Interviewer: A histidine sits on a helix at this site, able to both stack and hydrogen-bond. What protein does it belong to?

Designer: An antibiotic biosynthesis monooxygenase from an Anaerolineales bacterium, possibly just one domain. Every structure and effect here is what a structure prediction model expects, and real binding may differ.

Interviewer: The target sequence is MYGTIAKVTAQPDKIEALRALAARLELAPGQIARYVYRMDANPQEYMLVAVFENRAAYQANATSPAQHKRFMELRSLLTADPEWHDGDIVDSQVQ

The starting antibody Fv is VH: EVQLVESGGSVVQPGRALRLSCAASGITLSDYNMYWVRQAPGKGLEWLGVILNIASKTYYADSVKGRFTISRDNSKNTLYLQMNSLRIEDTAVYYCAKSLRDNNPHSYEMAVWGQGTTVTVSS VL: QSVLTQPRSVSGSPGQSVTISCTGTSSDVIWSLFVSWYQQHPGKAPKFMIYDAIKRASGVPDRFSGSKSGNTASLIISGLQAEDEADYYCSSVTSDGLVVFGGGTQLTVL

Predicted complex (target, then binder):
Amino acid sequence: MYGTIAKVTAQPDKIEALRALAARLELAPGQIARYVYRMDANPQEYMLVAVFENRAAYQANATSPAQHKRFMELRSLLTADPEWHDGDIVDSQVQ
Amino acid sequence: EVQLVESGGSVVQPGRALRLSCAASGITLSDYNMYWVRQAPGKGLEWLGVILNIASKTYYADSVKGRFTISRDNSKNTLYLQMNSLRIEDTAVYYCAKSLRDNNPHSYEMAVWGQGTTVTVSS
Amino acid sequence: QSVLTQPRSVSGSPGQSVTISCTGTSSDVIWSLFVSWYQQHPGKAPKFMIYDAIKRASGVPDRFSGSKSGNTASLIISGLQAEDEADYYCSSVTSDGLVVFGGGTQLTVL
Repeated sequence: MYGTIAKVTAQPDKIEALRALAARLELAPGQIARYVYRMDANPQEYMLVAVFENRAAYQANATSPAQHKRFMELRSLLTADPEWHDGDIVDSQVQ
Repeated sequence: EVQLVESGGSVVQPGRALRLSCAASGITLSDYNMYWVRQAPGKGLEWLGVILNIASKTYYADSVKGRFTISRDNSKNTLYLQMNSLRIEDTAVYYCAKSLRDNNPHSYEMAVWGQGTTVTVSS
Repeated sequence: QSVLTQPRSVSGSPGQSVTISCTGTSSDVIWSLFVSWYQQHPGKAPKFMIYDAIKRASGVPDRFSGSKSGNTASLIISGLQAEDEADYYCSSVTSDGLVVFGGGTQLTVL
């Protein structure tokens, strides 16, 4: 499995819009899971976690026109570009 | 210091092919989105396409799609533009450019430009 | 066709301010978040000036600034100097992920 942990910072007046965006987005092809953390230390700061079947599925989504449209909408709610932290998922346990 | 140097511009006849090169120094070219832009004499800038650092995915402007191909050779730190079926309207100075941010498919700005290489298509 | 409209030319006197507009045709104003501005002197490559509509590139004097409002992005040049005489281009990204340039604006310093 492969994915990203992305740090994003919401504009102060866009937090509800960010939650609404997250609620209506479906998983992309090859995406297994998505988690959205609101960080305790800064309530404008979120960690977006995406889990994909493999690196190829992640890269195909990341470079797709559909993902570009999703990114533009997300970016409009943020103060700056996301900080992307891509990597292999080397261990996971789910019930 | 980051530098981009284009080469390979020449005078060619319509219908011919030409390959342009863009040699990069001061960066690892494959970490960035790399762009080609042209400017016809007396005209504005025209974006031609991109090769993304991620998966080397390419996108092209409609004006050149199907005729032009962007590629890179990481071992030579060099970007290429293969131009096929050249037309008189392809006459321009051709620039390569580097995105501002590395490892970001949404870095659309062209932060560093080469000096350009001139392609003239005439019969 | 450009989807970004710029005036063909603007002029100003040394020490004055000018504004160069870049207007989109879409009611969706998200494109204005991704505006970049480039300066091009005759015979030279374009120079990166402004990105993300408002941020100055490294080494660009603070008399250059960017703004956006609604469907319009603007490059503002204060304290005009003779070397500011150049062509200026805006760029942004389409909903399909392609970059487009405005038609360019020739700035004359009188």

Numbering runs sequentially along each chain. H: and L: mark the binder's heavy and light chains, and unprefixed residues are the target's.

The first candidate has H:Tyr108Gln and L:Phe34Val. The tyrosine hydrogen-bonds to and rests against that histidine, His68, while the phenylalanine lies on Phe71, Met72 and Arg75. Are these swaps deleterious to binding?

Designer: Yes, severely so in the prediction, which finds no reliable binding position. Removing both rings probably leaves the helix poorly covered, though I can't apportion blame.

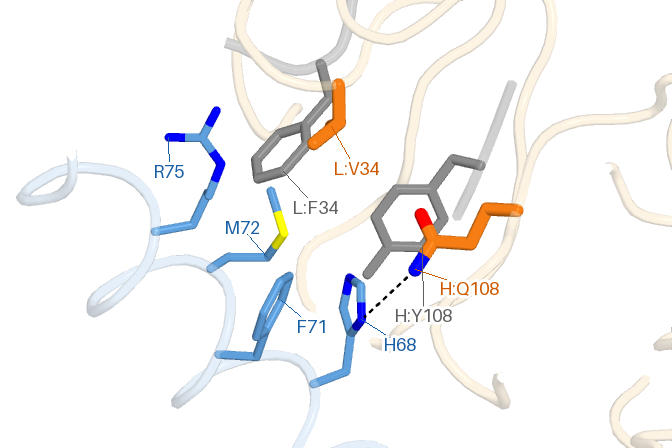
L:Phe34Val and H:Tyr108Gln near His68, Phe71, Met72 and Arg75, with old side chains gray, new ones orange and target residues blue. Here and below, any dashes link polar atoms that lie close in one sampled model; the text goes by what most predictions agree on, which may be fewer bonds.

Interviewer: L:Phe34Tyr alters that same phenylalanine, and L:Asp52Trp replaces an aspartate salt-bridged to Arg75 and close to Asp81. Together they would impair recognition. True?

Designer: True, predicted recognition suffers badly, with no trustworthy pose. Tryptophan cannot pair with the arginine's charge, and both larger side chains may crowd it.

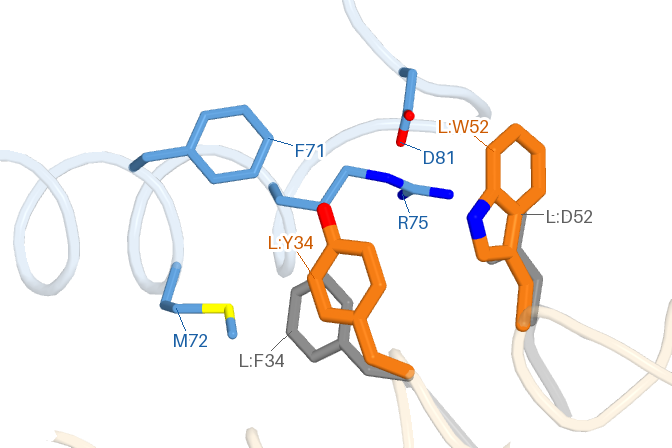
L:Phe34Tyr and L:Asp52Trp with Phe71, Met72, Arg75 and Asp81.

Interviewer: H:Arg101 lies against Asp81 in a salt bridge, and the backbone of L:Thr94 hydrogen-bonds to His68. Do H:Arg101Ser and L:Thr94Asp strengthen or weaken the complex?

Designer: They strengthen the modelled complex, and this becomes the incumbent, the best design so far. The serine only grazes Asp81, and the aspartate keeps the backbone bond. H:Asn104 now bonds to Asp81 and meets Trp84. H:His106 bonds to His68, which H:Tyr108 releases, and L:Val93 eases off Met72. Perhaps the smaller serine lets the heavy chain's third loop resettle.

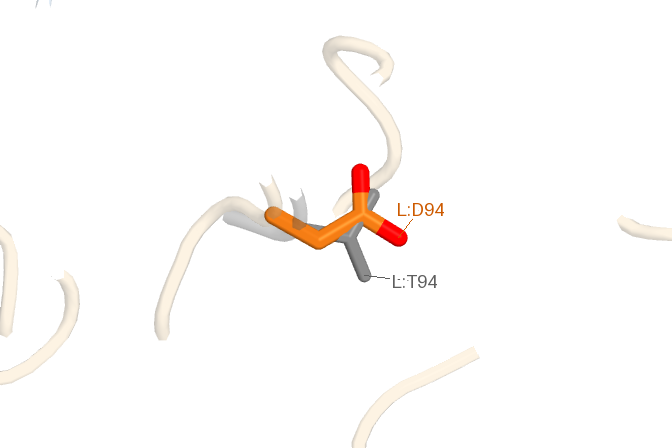
L:Thr94Asp, with no target residue near enough to draw.

Interviewer: Characterise the effect of H:Asn104Ile, L:Leu33Met, L:Phe34Pro and L:Asp52Asn. The asparagine holds Asp81 and Trp84, the leucine touches Ser76, the phenylalanine covers Met72 and Arg75, and the aspartate pairs with Arg75.

Designer: Very unfavourable for predicted binding, and no dependable pose emerges. Giving up a hydrogen-bond donor, a ring and a charge together is probably too much.

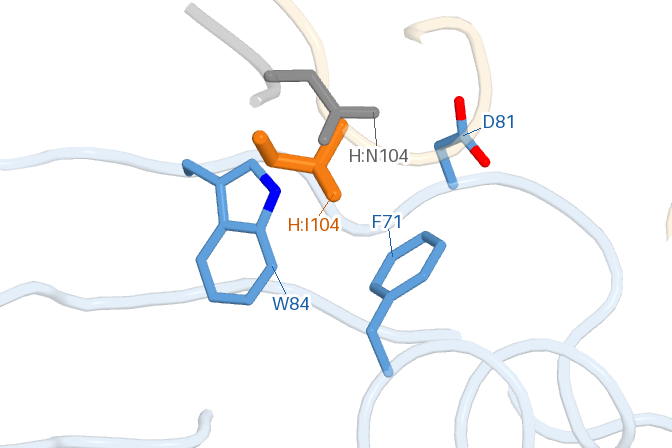
H:Asn104Ile laid onto the incumbent's pose, beside Phe71, Asp81 and Trp84.

Interviewer: H:Tyr108 now has no lasting contact, and L:Val93 merely brushes His68 and Met72. What happens to affinity with H:Tyr108Arg and L:Val93Glu?

Designer: Predicted affinity rises, and both swaps are kept. The arginine lies against His68, while the glutamate hydrogen-bonds to it and touches Met72. L:Ile30 gains Glu73, though L:Asp94 loses its backbone bond. Longer polar side chains seem better able to reach the histidine.

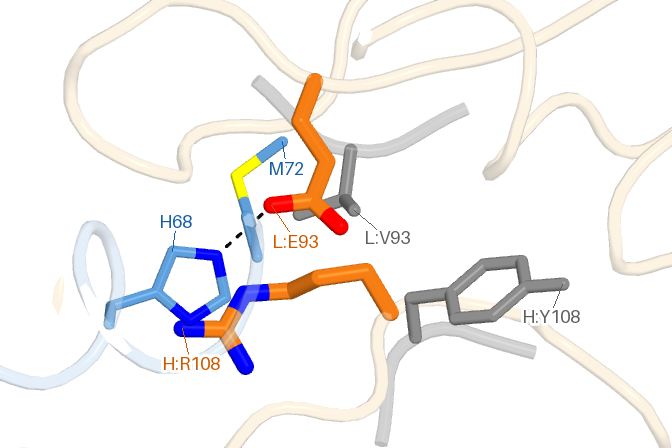
L:Val93Glu and H:Tyr108Arg with His68 and Met72.

Interviewer: Are H:Ile54His, H:Tyr59Asn, H:Ser101His and L:Leu33Glu deleterious? The isoleucine sits on Gln59 and Thr63, and the tyrosine bonds to Thr63's backbone and touches Pro65. The serine skims Asp81, and the leucine meets Ser76.

Designer: Yes, the model finds them highly deleterious. H:His54 and H:Asn59 hold nothing steadily, while the other replacements keep similar contacts. H:Asn104 also loses its bond to Asp81. The loosened grip around Thr63 is a plausible cause.

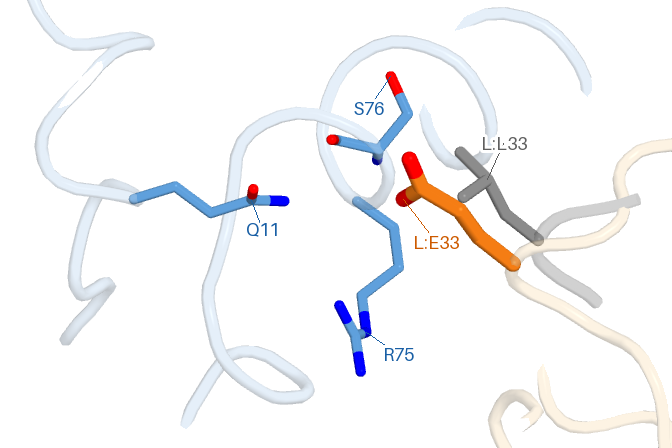
L:Leu33Glu with Gln11, Arg75 and Ser76.

Interviewer: Take H:Tyr59Met, H:Asn103Ile, H:Pro105Trp and L:Gly97Leu. The tyrosine holds Thr63 and Pro65, and the asparagine bonds to Trp84's backbone. The proline grazes Ala62, and the glycine His68. Would recognition be impaired?

Designer: It would, according to the model. The tryptophan bonds to Ala62's backbone and joins the isoleucine against Trp84, and the leucine reaches Pro65, His68 and Lys69. But the old hydrogen bonds vanish, and H:Ile54 leaves Thr63. Added bulk apparently doesn't compensate.

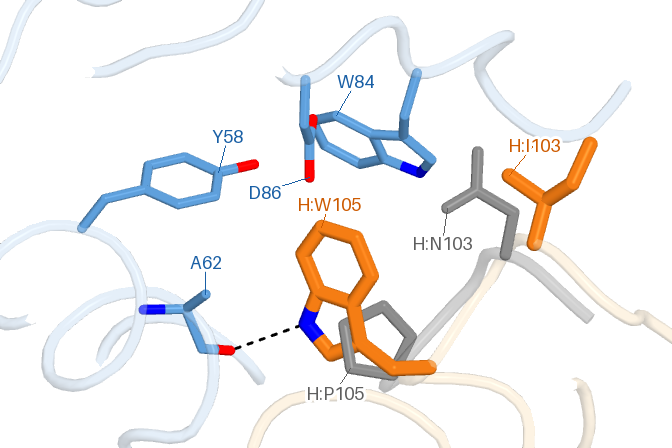
H:Pro105Trp and H:Asn103Ile among Tyr58, Ala62, Trp84 and Asp86.

Interviewer: Do H:Ile54Thr, H:Asn104Lys, L:Leu33Met and L:Asp52Pro strengthen or weaken the complex? The isoleucine touches Gln59 and Thr63, the asparagine Phe71, Asp81 and Trp84, the leucine Ser76, and the aspartate Arg75.

Designer: They greatly weaken the predicted complex, leaving its arrangement uncertain. Lysine might seem suited to Asp81, but may be too long here, and proline forfeits the Arg75 salt bridge.

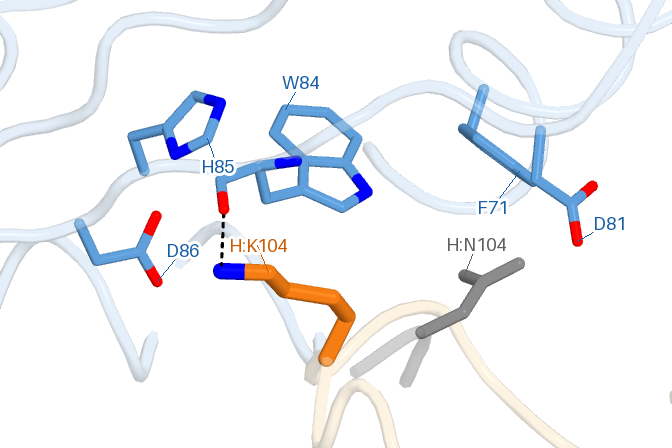
H:Asn104Lys with Phe71, Asp81, Trp84, His85 and Asp86.

Interviewer: Characterise H:Tyr59Trp with H:Arg108Asn, replacing the tyrosine at Thr63 and Pro65 and the arginine on His68.

Designer: Strongly unfavourable: modelled binding suffers, and no convincing pose appears. Tryptophan lacks the tyrosine's hydroxyl, and asparagine may fall short of the histidine.

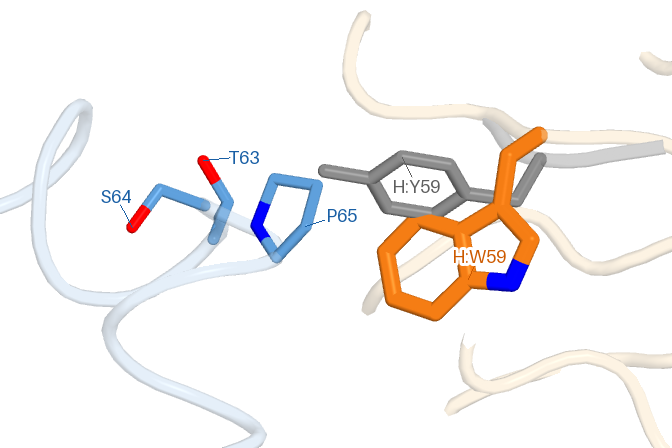
H:Tyr59Trp laid onto the incumbent's pose, near Thr63, Ser64 and Pro65.

Interviewer: What happens to affinity with H:Tyr59Met and H:His106Leu? The tyrosine still holds Thr63 and Pro65. The histidine nestles among Gln67, His68, Phe71 and Trp84, and hydrogen-bonds to His68.

Designer: Expected affinity falls sharply. The methionine has no stable partner, the leucine keeps only Phe71, and H:Arg108 slips off His68. That hollow seems to suit a flat, polar ring.

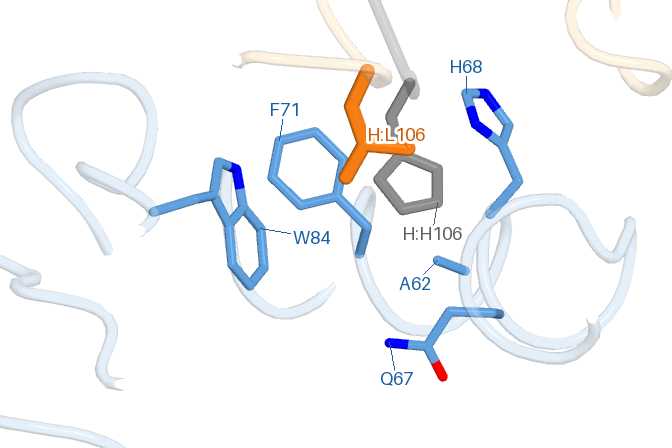
H:His106Leu with Ala62, Gln67, His68, Phe71 and Trp84.

Interviewer: L:Phe34 covers Met72 and Arg75, while L:Glu93 bonds to His68 and touches Met72. Are L:Phe34Val and L:Glu93Leu deleterious?

Designer: Yes, predicted binding is far poorer, without a credible pose. Valine probably covers too little, and leucine's side chain cannot hydrogen-bond.

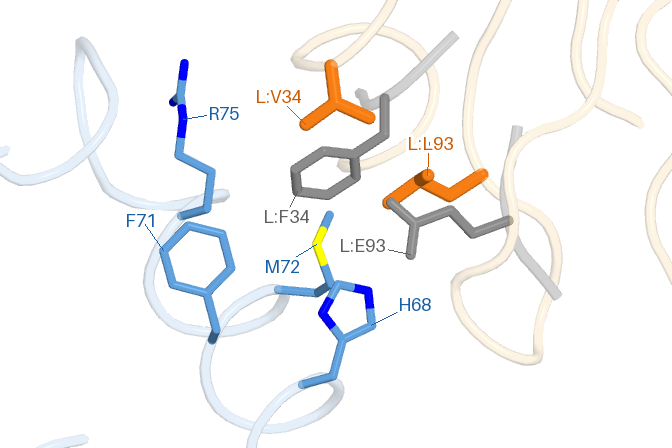
L:Phe34Val and L:Glu93Leu with His68, Phe71, Met72 and Arg75.

Interviewer: H:Arg108Ser replaces the arginine on His68, and L:Ser32Ala a serine with no regular target contact. Recognition would be impaired. True?

Designer: True, and heavily in the model, which cannot place the binder with confidence. I suspect the shortened arginine, although the serine could matter for loop shape.

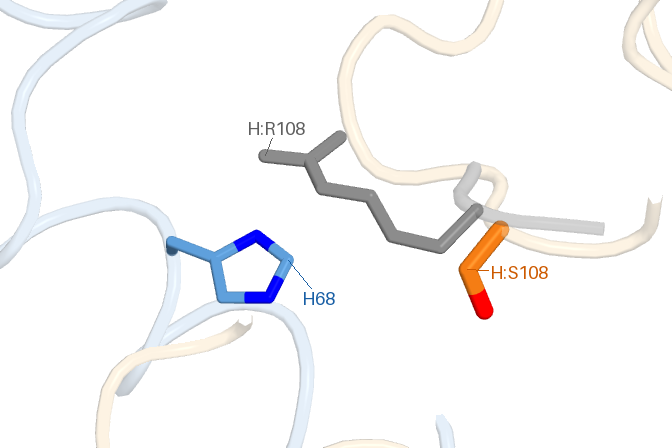
H:Arg108Ser beside His68.

Interviewer: Do H:Asp102Lys, L:Ala53Gly, L:Ala57Pro and L:Ser95Asp strengthen or weaken the complex? None of the old residues touches the target steadily.

Designer: They strengthen it in the prediction, and all enter the incumbent. Only L:Asp95 reaches the target, brushing Lys69. H:Ser101 now rests against Asp81 and hydrogen-bonds to it. L:Asp52 is no longer near that like charge, though H:Glu109 now is, and L:Ile30 loses Glu73 and Ser76. The benefit may be indirect, as the contacts don't clearly explain it.

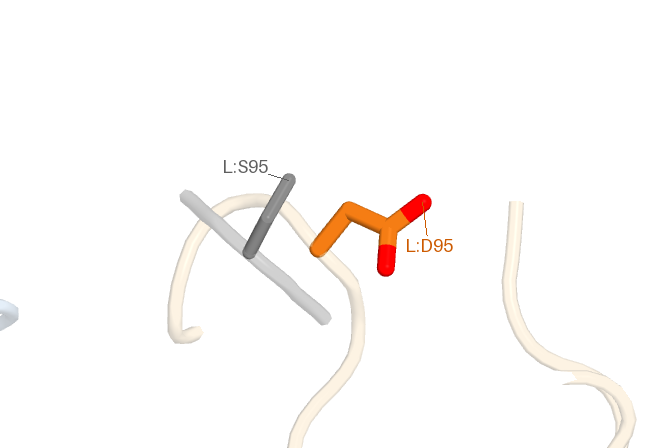
L:Ser95Asp, with no target residue within drawing range.

Interviewer: Characterise L:Leu33Asn with L:Glu93Leu. The leucine touches Ser76, and the glutamate now both lies against and bonds to His68.

Designer: Very unfavourable for computed binding. The asparagine hardly reaches Ser76, and the new leucine trades His68 for Met72. L:Asp95 gains a backbone hydrogen bond with Lys69, but L:Asp52 nears Asp81 again. Losing the hold on His68 probably contributes.

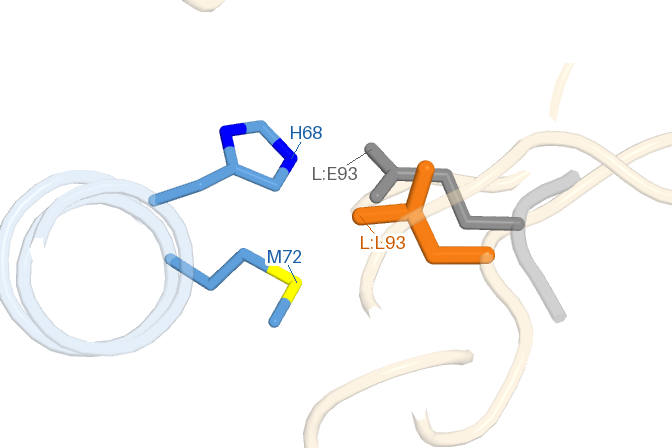
L:Glu93Leu with His68 and Met72.

Interviewer: What happens to affinity with H:Tyr59Lys and L:Glu93His, replacing residues bonded to Thr63's backbone and His68 respectively?

Designer: Predicted affinity falls, although both replacements keep those bonds. The histidine leans on Met72 instead of His68, H:Ser101 sits less snugly on Asp81, and L:Asp52 approaches that like charge. Shape and charge may matter as well as hydrogen bonding.

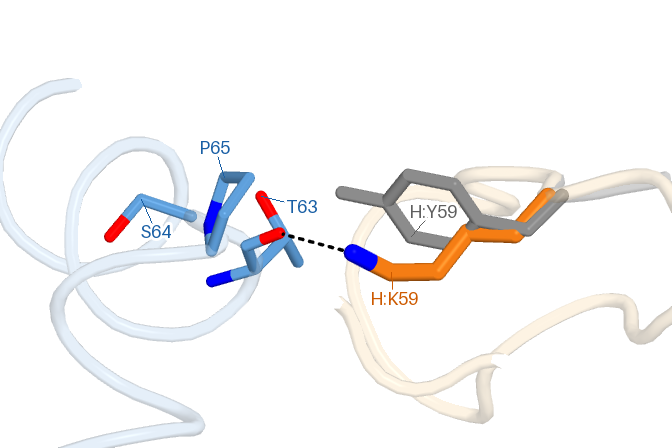
H:Tyr59Lys with Thr63, Ser64 and Pro65.

Interviewer: Are H:Ser101Gly and L:Glu93Leu deleterious? They replace hydrogen-bonding partners of Asp81 and His68.

Designer: Yes, modelled binding declines. The glycine loses Asp81, and the leucine only skims His68. H:Arg108 leaves the histidine for a salt bridge with Asp81, close to the like-charged Arg75. That bridge apparently cannot repay the losses.

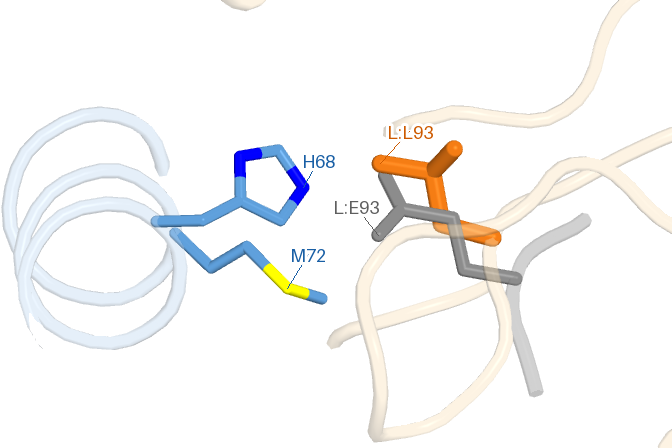
L:Glu93Leu beside His68 and Met72.

Interviewer: H:Ile54Thr changes the isoleucine on Gln59 and Thr63, and H:Ser101Phe the serine bonded to Asp81. Recognition would be impaired. True?

Designer: True, predicted recognition is much worse. The threonine keeps both contacts, and the phenylalanine touches Asp81 without bonding. A greasy ring against a carboxylate is the likelier problem, though neither swap appears alone.

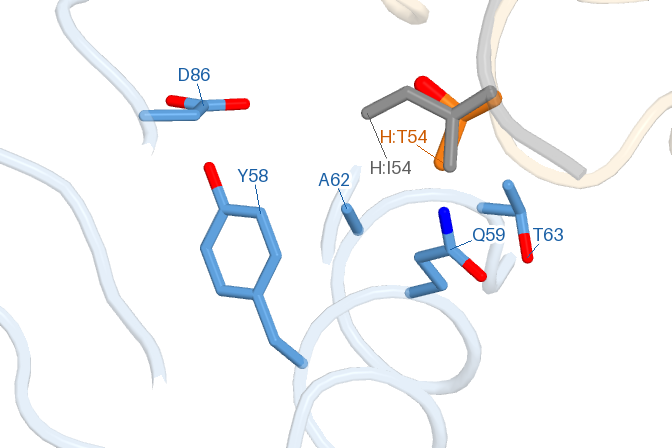
H:Ile54Thr with Tyr58, Gln59, Ala62, Thr63 and Asp86.

Interviewer: Which design comes out best overall?

Designer: The incumbent, carrying H:Arg101Ser, H:Asp102Lys, H:Tyr108Arg, L:Ala53Gly, L:Ala57Pro, L:Val93Glu, L:Thr94Asp and L:Ser95Asp. It is predicted to bind far better than the start, with a confidently modelled interface.

Its sequence is VH: EVQLVESGGSVVQPGRALRLSCAASGITLSDYNMYWVRQAPGKGLEWLGVILNIASKTYYADSVKGRFTISRDNSKNTLYLQMNSLRIEDTAVYYCAKSLSKNNPHSREMAVWGQGTTVTVSS VL: QSVLTQPRSVSGSPGQSVTISCTGTSSDVIWSLFVSWYQQHPGKAPKFMIYDGIKRPSGVPDRFSGSKSGNTASLIISGLQAEDEADYYCSSEDDDGLVVFGGGTQLTVL

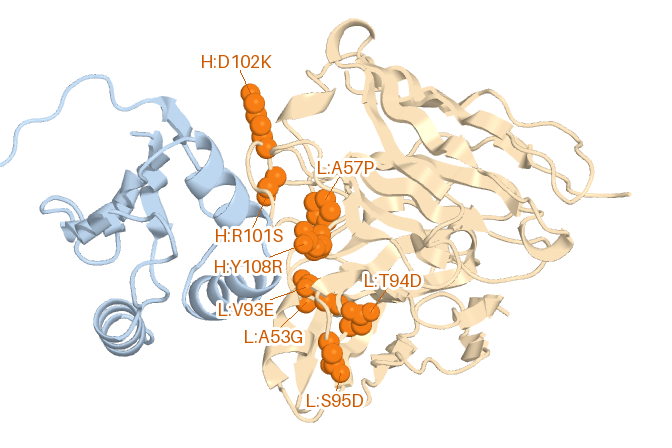
The whole final complex, with the target pale blue, the binder pale orange and side chains that differ from the start as orange spheres.

Interviewer: What does this target want from a binder?

Designer: The predictions favour surrounding His68 with polar side chains that also fit closely: H:His106, L:Glu93 and the long H:Arg108. At Asp81 they favour small, neutral hydrogen-bond donors, H:Ser101 and H:Asn104, the latter also meeting Trp84. Around Met72, Arg75 and Ser76 they favour the ring of L:Phe34, the nonpolar L:Leu33 and the negative charge of L:Asp52. At Gln59 and Thr63 they favour nonpolar H:Ile54, with H:Tyr59 bonding to Thr63's backbone.

They disfavour shortening H:Arg108, putting leucine in place of the polar partners of His68, crowding Asp81 with greasy groups and giving up the Arg75 salt bridge. Since every candidate combines swaps, each single-position preference remains an inference.